# Meeting an aromatic surface with a charged rim: a minibinder for a DUF5659 domain

The site on this target poses a mixed chemical problem. Its centre is greasy and rich in aromatic rings, which calls for nonpolar side chains that cover it well. Its rim carries charges of both signs and an asparagine, which call for polar partners. A small helical binder has to satisfy both at once, with few residues to spare.

The target is the DUF5659 domain-containing protein from an unclassified member of Candidatus Dependentiae. The structures and the verdicts on binding are all computed: each is a prediction resting on a modelled interface, and nothing here has been measured.

Target sequence: MYSKYYTAKSLKSMTWFIFGVFRNEENVAFGRTLDKNESLLEFFVSPNYEAHFLKVANYLSQKGYLFELKEKVNRLK

Starting binder, 68 residues: NEELFAIIFDALLEFAREQKGLDVDKINKDELRREFVEEVESTDPESYPEVVYRAFQKIIALARAAQQ

Predicted starting complex, target first:
Amino acid sequence: MYSKYYTAKSLKSMTWFIFGVFRNEENVAFGRTLDKNESLLEFFVSPNYEAHFLKVANYLSQKGYLFELKEKVNRLK
Amino acid sequence: NEELFAIIFDALLEFAREQKGLDVDKINKDELRREFVEEVESTDPESYPEVVYRAFQKIIALARAAQQ
């Protein structure tokens, strides 16, 4: 099963909040910092839970904690 | 930093209300906020996401119990 891949930027002060929230959403996504200086994050998303991932990520975007959320080709493919 | 930690806790409450549909007004938010801030202040920054996760789990459990 292939994972879906997203990148986003975060409000720097809220990055660990974002990861804590996604940790609580079990089996939905795995996120980590791709570039600490640019507050650039990457998310590896279970295809079966992509809609749930997007619901949470869009909520965080509406609050201003995430922005520039983009689906990208998984660089491991 | 203490104000940021309180802001982050309030963001957890909002998430629980708006995304989980929980009535967070039925739990002792002031006590939980104080406990969260104290735990973050005594924890290495690399473990902050785990502290958020634990606080979130506690909020969810207490709010669900209060709705019974």

On the target, Met14, Trp16, Phe17, Phe19, Val21, Val56 and Tyr59 supply most of the greasy surface, while Arg23, Asn24, Glu25 and Lys63 supply polar and charged groups. The binder's helix 1 runs from Leu4, near target Ser13, to Lys20, which pairs with target Glu25. Helix 2 adds Phe36 and Val40 against Trp16, and helix 3 covers Trp16, Arg23 and Asn24.

## Helix 1 along Phe17 and Tyr59

Trial 1 combines p.Ala11Pro and p.Lys20Arg. This variant is predicted to show weaker binding than the running best, which stays as it is. Binder Ala11, in the middle of helix 1, packs against target Phe17 and Tyr65; Pro11 keeps both and adds Met14. Arg20 preserves the salt bridge to Glu25. The contacts therefore do not explain the loss, though proline, which cannot donate a backbone hydrogen bond, may sit poorly inside a helix.

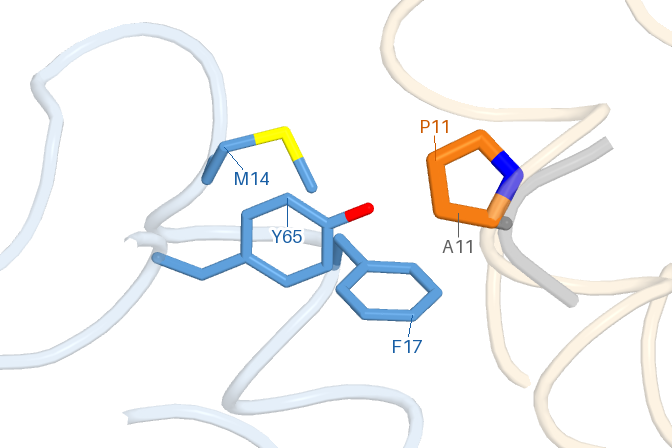
Close-up of p.Ala11Pro with target residues Met14, Phe17 and Tyr65; the old side chain is gray, the new one orange and the target blue. Here and below, any dashes link polar atoms that lie close in one sampled model; the text counts only contacts that most of the models share.

Trial 2 pairs p.Gln19Leu with p.Gln57Leu. The predicted effect of the two on binding is neutral, and neither is carried forward. Near the end of helix 1, Gln19 rests on target Tyr59, whereas Leu19 also reaches Lys55 and Val56. On helix 3, Gln57 hydrogen-bonds to target Asn24, and Leu57 hardly meets it. A greasy gain at one end may be offsetting a polar loss at the other.

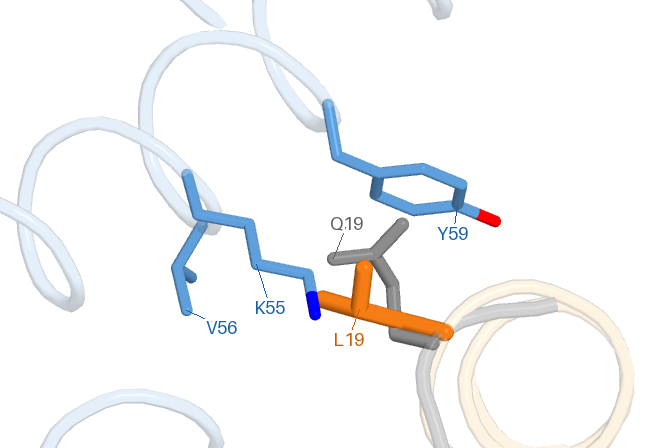
Close-up of p.Gln19Leu with target residues Lys55, Val56 and Tyr59.

Trial 3 makes four substitutions in helix 1: p.Ile8Ala, p.Leu12Pro, p.Glu14Arg and p.Phe15Tyr. Against the target, the model expects no net effect, and the running best is unchanged. Ala8 loses the contacts Ile8 makes with Met14, Trp16 and Phe17, while Pro12 still touches Phe17. Arg14 replaces a salt bridge to Lys63 with a like charge beside it. Tyr15 gives up Val56 but keeps Val21 and Tyr59, adds Phe17 and hydrogen-bonds to Glu25. Gains and losses may simply cancel, and the trial cannot separate them.

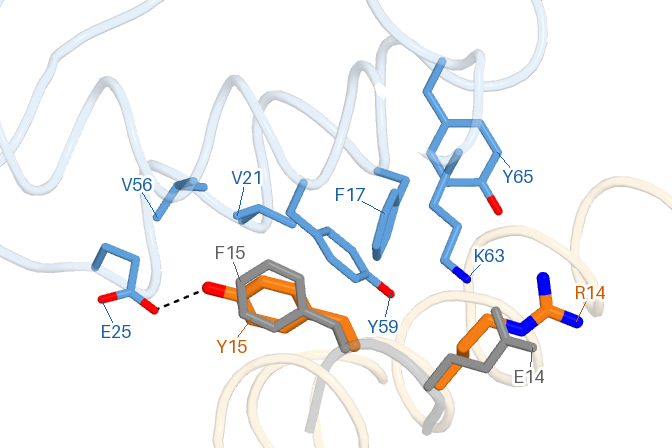
Close-up of p.Phe15Tyr and p.Glu14Arg with target residues Phe17, Val21, Glu25, Val56, Tyr59, Lys63 and Tyr65.

## The pocket of Val21, Val56 and Tyr59

It is through p.Phe15Leu and p.Tyr48Glu that the binder is modified in trial 4, and its predicted affinity for the target falls sharply. The running best stays. In that design Phe15 packs against Val21, Val56 and Tyr59, and Tyr48 on helix 3 packs against Trp16. The variant's complex cannot be modelled with confidence, so its new contacts are unreadable. Losing two aromatic rings, one of them to a negative charge, plausibly weakens the greasy core, but the share of each is unknown.

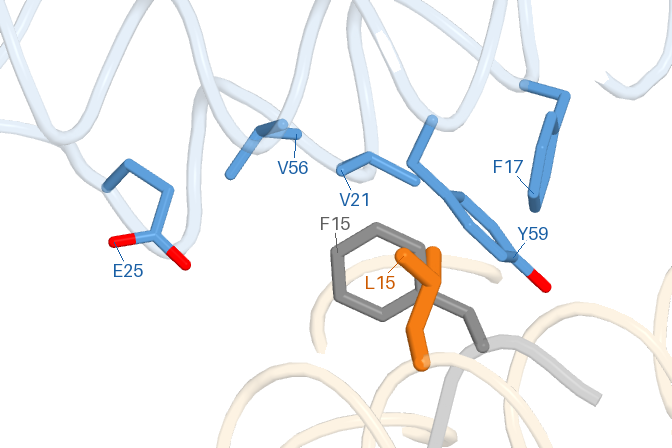
Close-up of p.Phe15Leu with target residues Phe17, Val21, Glu25, Val56 and Tyr59.

Trial 5 brings p.Leu4Ile and p.Phe15Arg. The variant is predicted to show far weaker binding than the running best, which is kept. Leu4, at the start of helix 1, packs on Ser13, and Phe15 fills the same greasy pocket as before. Once more the model settles on no reliable arrangement. A positive charge is a poor match for Val21 and Val56, which may account for much of the drop, although p.Leu4Ile could contribute.

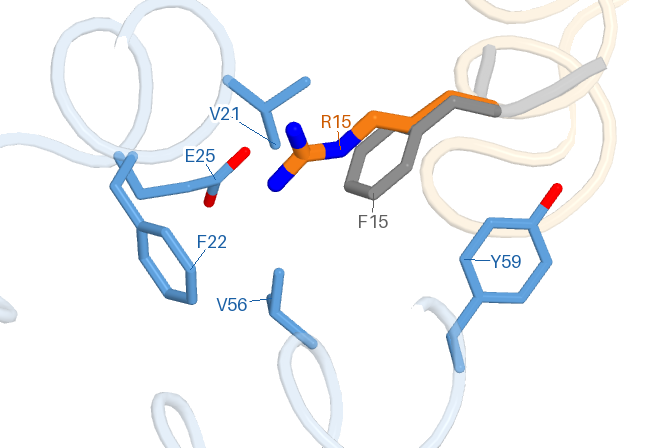
Close-up of p.Phe15Arg, laid onto the earlier design's pose, with target residues Val21, Phe22, Glu25, Val56 and Tyr59.

## The lysine edge at Lys63

Trial 6 joins p.Glu14Gly to p.Gln19Met. The expected effect on binding is neutral, so the running best remains. Glu14 forms a salt bridge with Lys63; Gly14 has no side chain to do so, but its backbone hydrogen-bonds to Tyr59. Glu18 loses its own hydrogen bond to Tyr59. Met19 extends from Tyr59 onto Lys55 and Val56, as Leu19 did, and this added nonpolar contact may compensate for the lost charge pair.

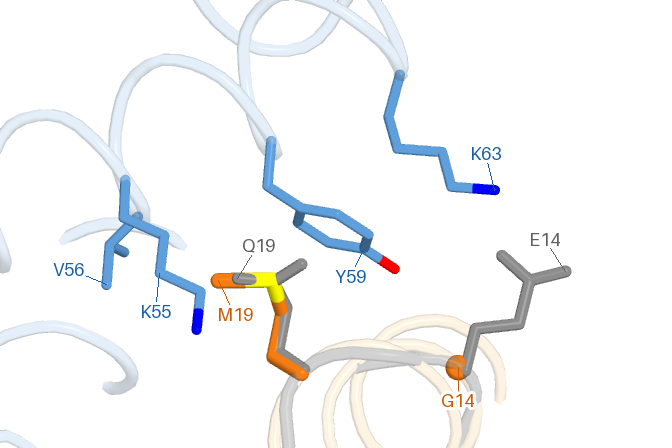
Close-up of p.Gln19Met and p.Glu14Gly with target residues Lys55, Val56, Tyr59 and Lys63.

Trial 7 sets p.Phe5Tyr beside p.Glu18His. For the target, the prediction is no appreciable effect, and neither substitution is adopted. Tyr5 packs on Trp16 just as Phe5 does. Glu18 both hydrogen-bonds to and packs on Tyr59 and forms a salt bridge with Lys63; His18 only grazes Tyr59, and the salt bridge from Glu14 disappears too. That so much can go at little predicted cost suggests that these charge pairs, probably exposed to water, add little.

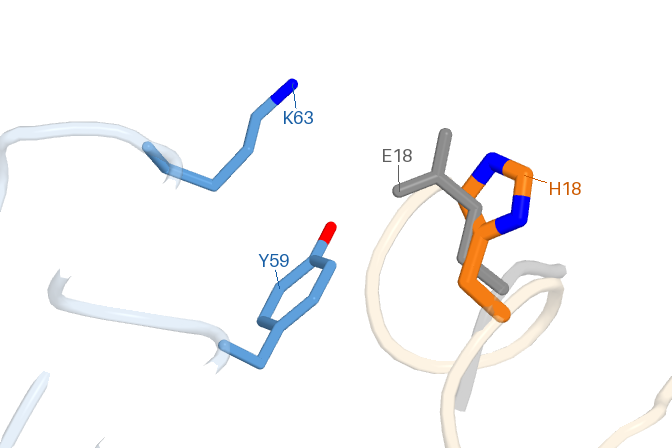
Close-up of p.Glu18His with target residues Tyr59 and Lys63.

## From Glu25 to Asn24

It is through p.Phe15Tyr and p.Gln57Asp that the binder changes in trial 8, and its affinity for the target is predicted to rise. Both substitutions enter the running best. Tyr15 exchanges Val56 for Phe17, stays on Val21 and Tyr59, and hydrogen-bonds to Glu25. Asp57 scarcely meets Asn24, where Gln57 had a hydrogen bond, but Lys20 now makes one there. Tyrosine may suit position 15 because it keeps an aromatic ring and adds a polar group near Glu25. The pairing with p.Gln57Asp leaves that unproven.

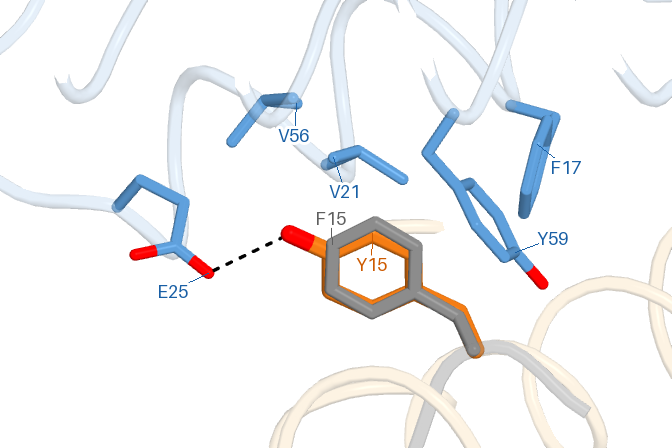
Close-up of p.Phe15Tyr with target residues Phe17, Val21, Glu25, Val56 and Tyr59.

Trial 9 carries p.Glu2Arg, p.Ile7Glu, p.Gln19Met and p.Tyr53Ser. The variant is predicted to show stronger binding than the running best, and all four are carried forward. Positions 2 and 7, on helix 1, have no steady contact with the target after the change. Met19 again spreads over Lys55, Val56 and Tyr59. On helix 3, Tyr53 packs on Gly20 and Arg23; Ser53 packs on Arg23 and Asn24 and hydrogen-bonds to Asn24 through both backbone and side chain. A small polar residue may fit beside this asparagine better than a bulky ring, though the gain belongs to the set.

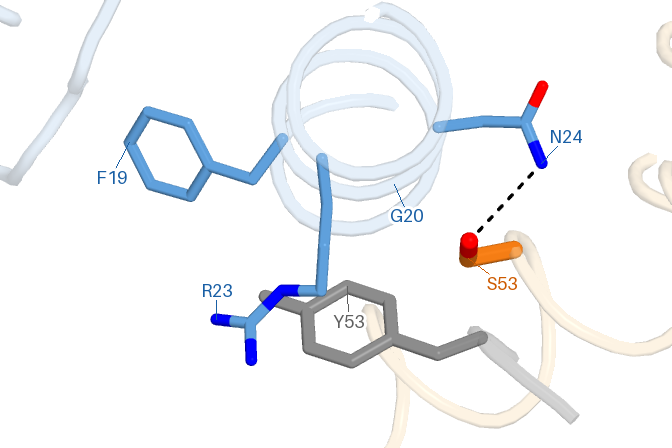
Close-up of p.Tyr53Ser with target residues Phe19, Gly20, Arg23 and Asn24.

Trial 10 places p.Ala11Pro, now with p.Lys20His, in the newer design. The predicted effect on binding is negative, and the running best stands. Pro11 again touches Met14, Phe17 and Tyr65. His20 hardly reaches Glu25, where Lys20 has a salt bridge, and on helix 2 Phe36 and Val40 both lose Trp16. Proline's poor fit within a helix remains a possible reason, but the weaker partner for Glu25 may matter as well.

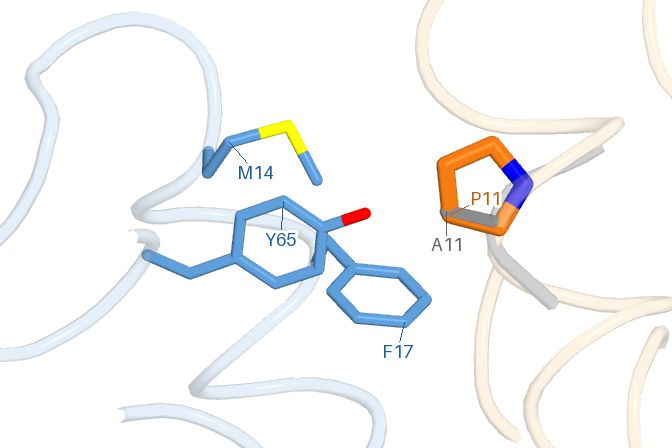
Close-up of p.Ala11Pro with target residues Met14, Phe17 and Tyr65.

## Between Phe17 and Arg23

Trial 11 introduces p.Leu12Gln and p.Tyr15Gln. Against the target, the pair is predicted to be strongly unfavorable, and the running best is retained. Gln12 still packs on Phe17. Tyr15 packs on Val21, Val56 and Tyr59 and hydrogen-bonds to Glu25; Gln15 loses Val56 and Tyr59, while its side chain hydrogen-bonds to Asn24, Glu25 and the backbone of Val21. More hydrogen bonds do not rescue the design, perhaps because the pocket needs an aromatic ring.

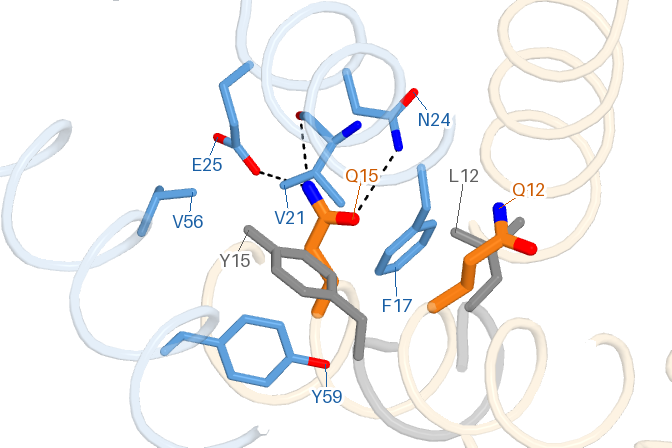
Close-up of p.Tyr15Gln and p.Leu12Gln with target residues Phe17, Val21, Asn24, Glu25, Val56 and Tyr59.

It is through p.Leu12Met and p.Glu50Arg that the binder is altered in trial 12, and its affinity for the target is expected to rise. Both join the running best. Met12 packs on Phe17 as Leu12 does. On helix 3, Glu50 forms a salt bridge with target Arg23, whereas Arg50 packs on it with a like charge close by. Phe56 gains Phe17, and Val52 loses it. Charge alone would predict the opposite result, so the contacts leave this improvement unexplained.

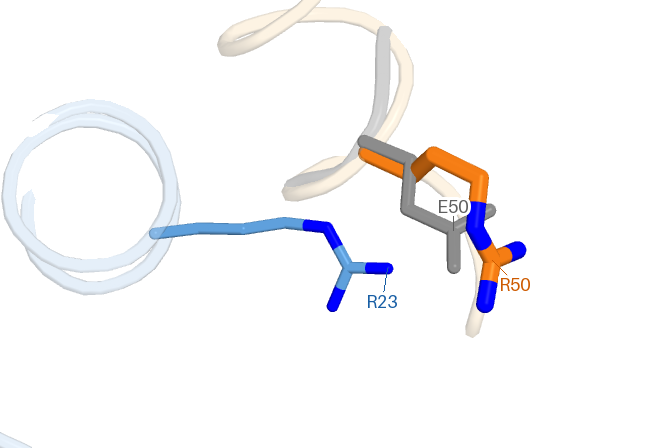
Close-up of p.Glu50Arg with target residue Arg23.

Trial 13 makes p.Leu4Ile, p.Ala11Tyr, p.Met19Val and p.Arg50Gln together. The variant is predicted to show weaker binding than the running best, which is unchanged. Ile4 loses Ser13, and Val19 keeps Tyr59 but not Lys55 or Val56. Tyr11 holds Phe17 and Tyr65 and adds Met14, while Gln50 still packs on Arg23. Val40 drops away from Trp16. The shorter side chain at position 19 may cost some greasy cover, but any of the four could be responsible.

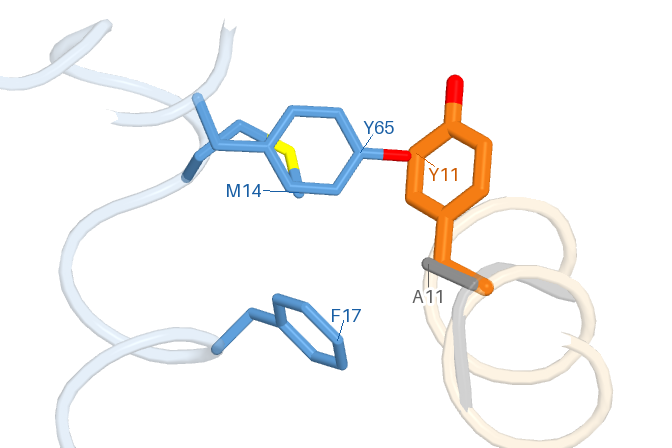
Close-up of p.Ala11Tyr with target residues Met14, Phe17 and Tyr65.

Trial 14 gathers p.Leu4Ala, p.Val40Ile, p.Arg50Glu and p.Asp57Thr. Their combined effect on binding is predicted to be negative, and none is kept. Glu50 regains the salt bridge with Arg23, and Thr57 keeps the hydrogen bond that Asp57 makes to Asn24. Ala4, however, loses Ser13, and Ile40 loses Trp16. Those missing nonpolar contacts may outweigh the restored charge pair.

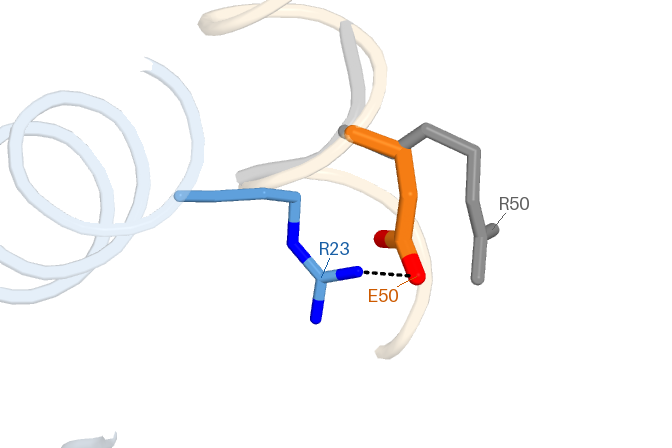
Close-up of p.Arg50Glu with target residue Arg23.

## Helix 3 over Trp16 and Asn24

Trial 15 couples p.Tyr48His with p.Phe56Tyr. For the target, the prediction is strongly unfavorable, and the running best holds. His48 still packs on Trp16, as Tyr48 does. Phe56 packs on Phe17, Val21 and Asn24; Tyr56 keeps only Asn24, and Ser53 loses its packing there. The added hydroxyl may be unwelcome beside Phe17 and Val21, though the histidine could share the blame.

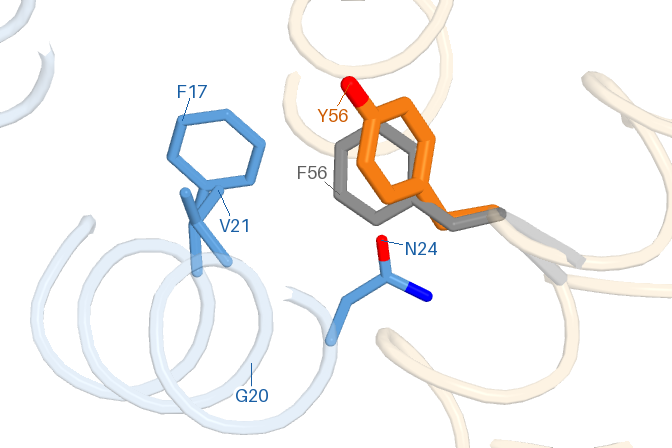
Close-up of p.Phe56Tyr with target residues Phe17, Gly20, Val21 and Asn24.

It is through p.Ala11Trp and p.Ser53Gln that the binder is modified in trial 16, and its predicted affinity falls steeply. Neither is carried forward. Trp11 leaves Phe17, stays on Tyr65 with a new hydrogen bond, and reaches Lys63. Gln53 bonds to Arg23, including its backbone, but gives up every contact Ser53 has with Asn24. Leu4, Glu18 and Val40 lose contacts as well. Both new side chains are much larger than the old, and crowding is a plausible cause.

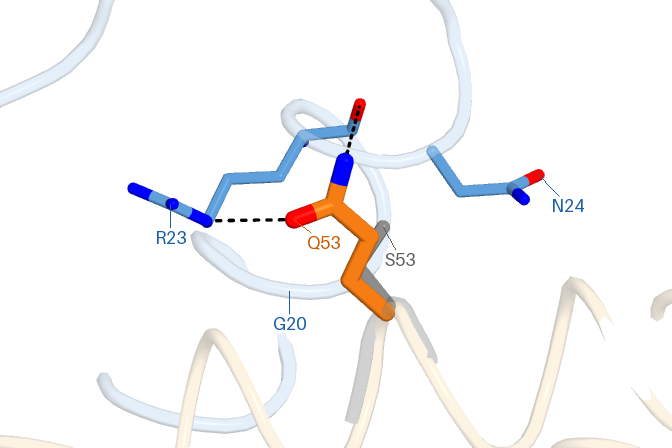
Close-up of p.Ser53Gln with target residues Gly20, Arg23 and Asn24.

The overall best is therefore the design from trial 12, predicted to bind far better than the start. It carries p.Glu2Arg, p.Ile7Glu, p.Leu12Met, p.Phe15Tyr, p.Gln19Met, p.Glu50Arg, p.Tyr53Ser and p.Gln57Asp.

Final binder: NRELFAEIFDAMLEYAREMKGLDVDKINKDELRREFVEEVESTDPESYPRVVSRAFDKIIALARAAQQ

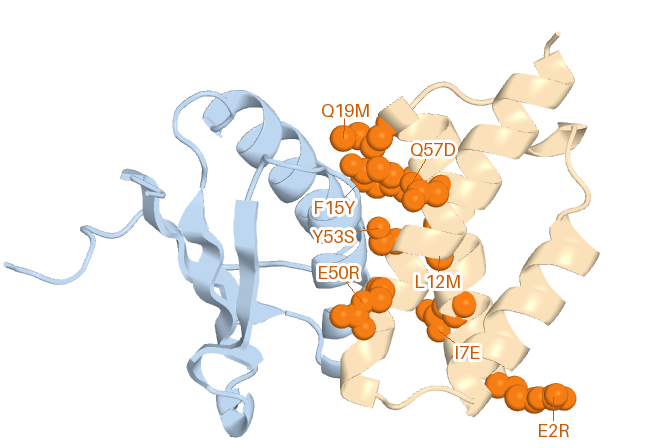
The whole final complex, with the target pale blue, the binder pale orange and the side chains that differ from the start shown as orange spheres.

## What this target wants from a binder

The predictions favor an aromatic residue at binder position 15, against Val21, Val56 and Tyr59. Tyrosine, which also reaches Glu25, is the one carried forward; leucine, arginine and glutamine each appear in a variant that falls sharply. They also favor keeping Tyr48 on Trp16 and Phe56 on Phe17 and Val21, though the evidence for each comes from paired substitutions.

Position 11 seems to want something small: proline, tyrosine and tryptophan all coincide with losses. Leu4 also looks worth keeping, since every variant that changes it fares worse, always in company. At position 19, a long nonpolar side chain such as methionine covers Lys55, Val56 and Tyr59, and next to Asn24 a compact serine at position 53 appears to serve well.

Charge is the less reliable guide here. Salt bridges to Lys63 can be lost with little predicted change, and Arg50 belongs to the best design despite facing Arg23. Lys20 does pair with Glu25, but its replacements were tried only alongside p.Ala11Pro, so its worth stays open. The safest reading is to secure the greasy, aromatic contacts first, fit small polar groups around Asn24, and avoid placing charge in the core or bulk at position 11.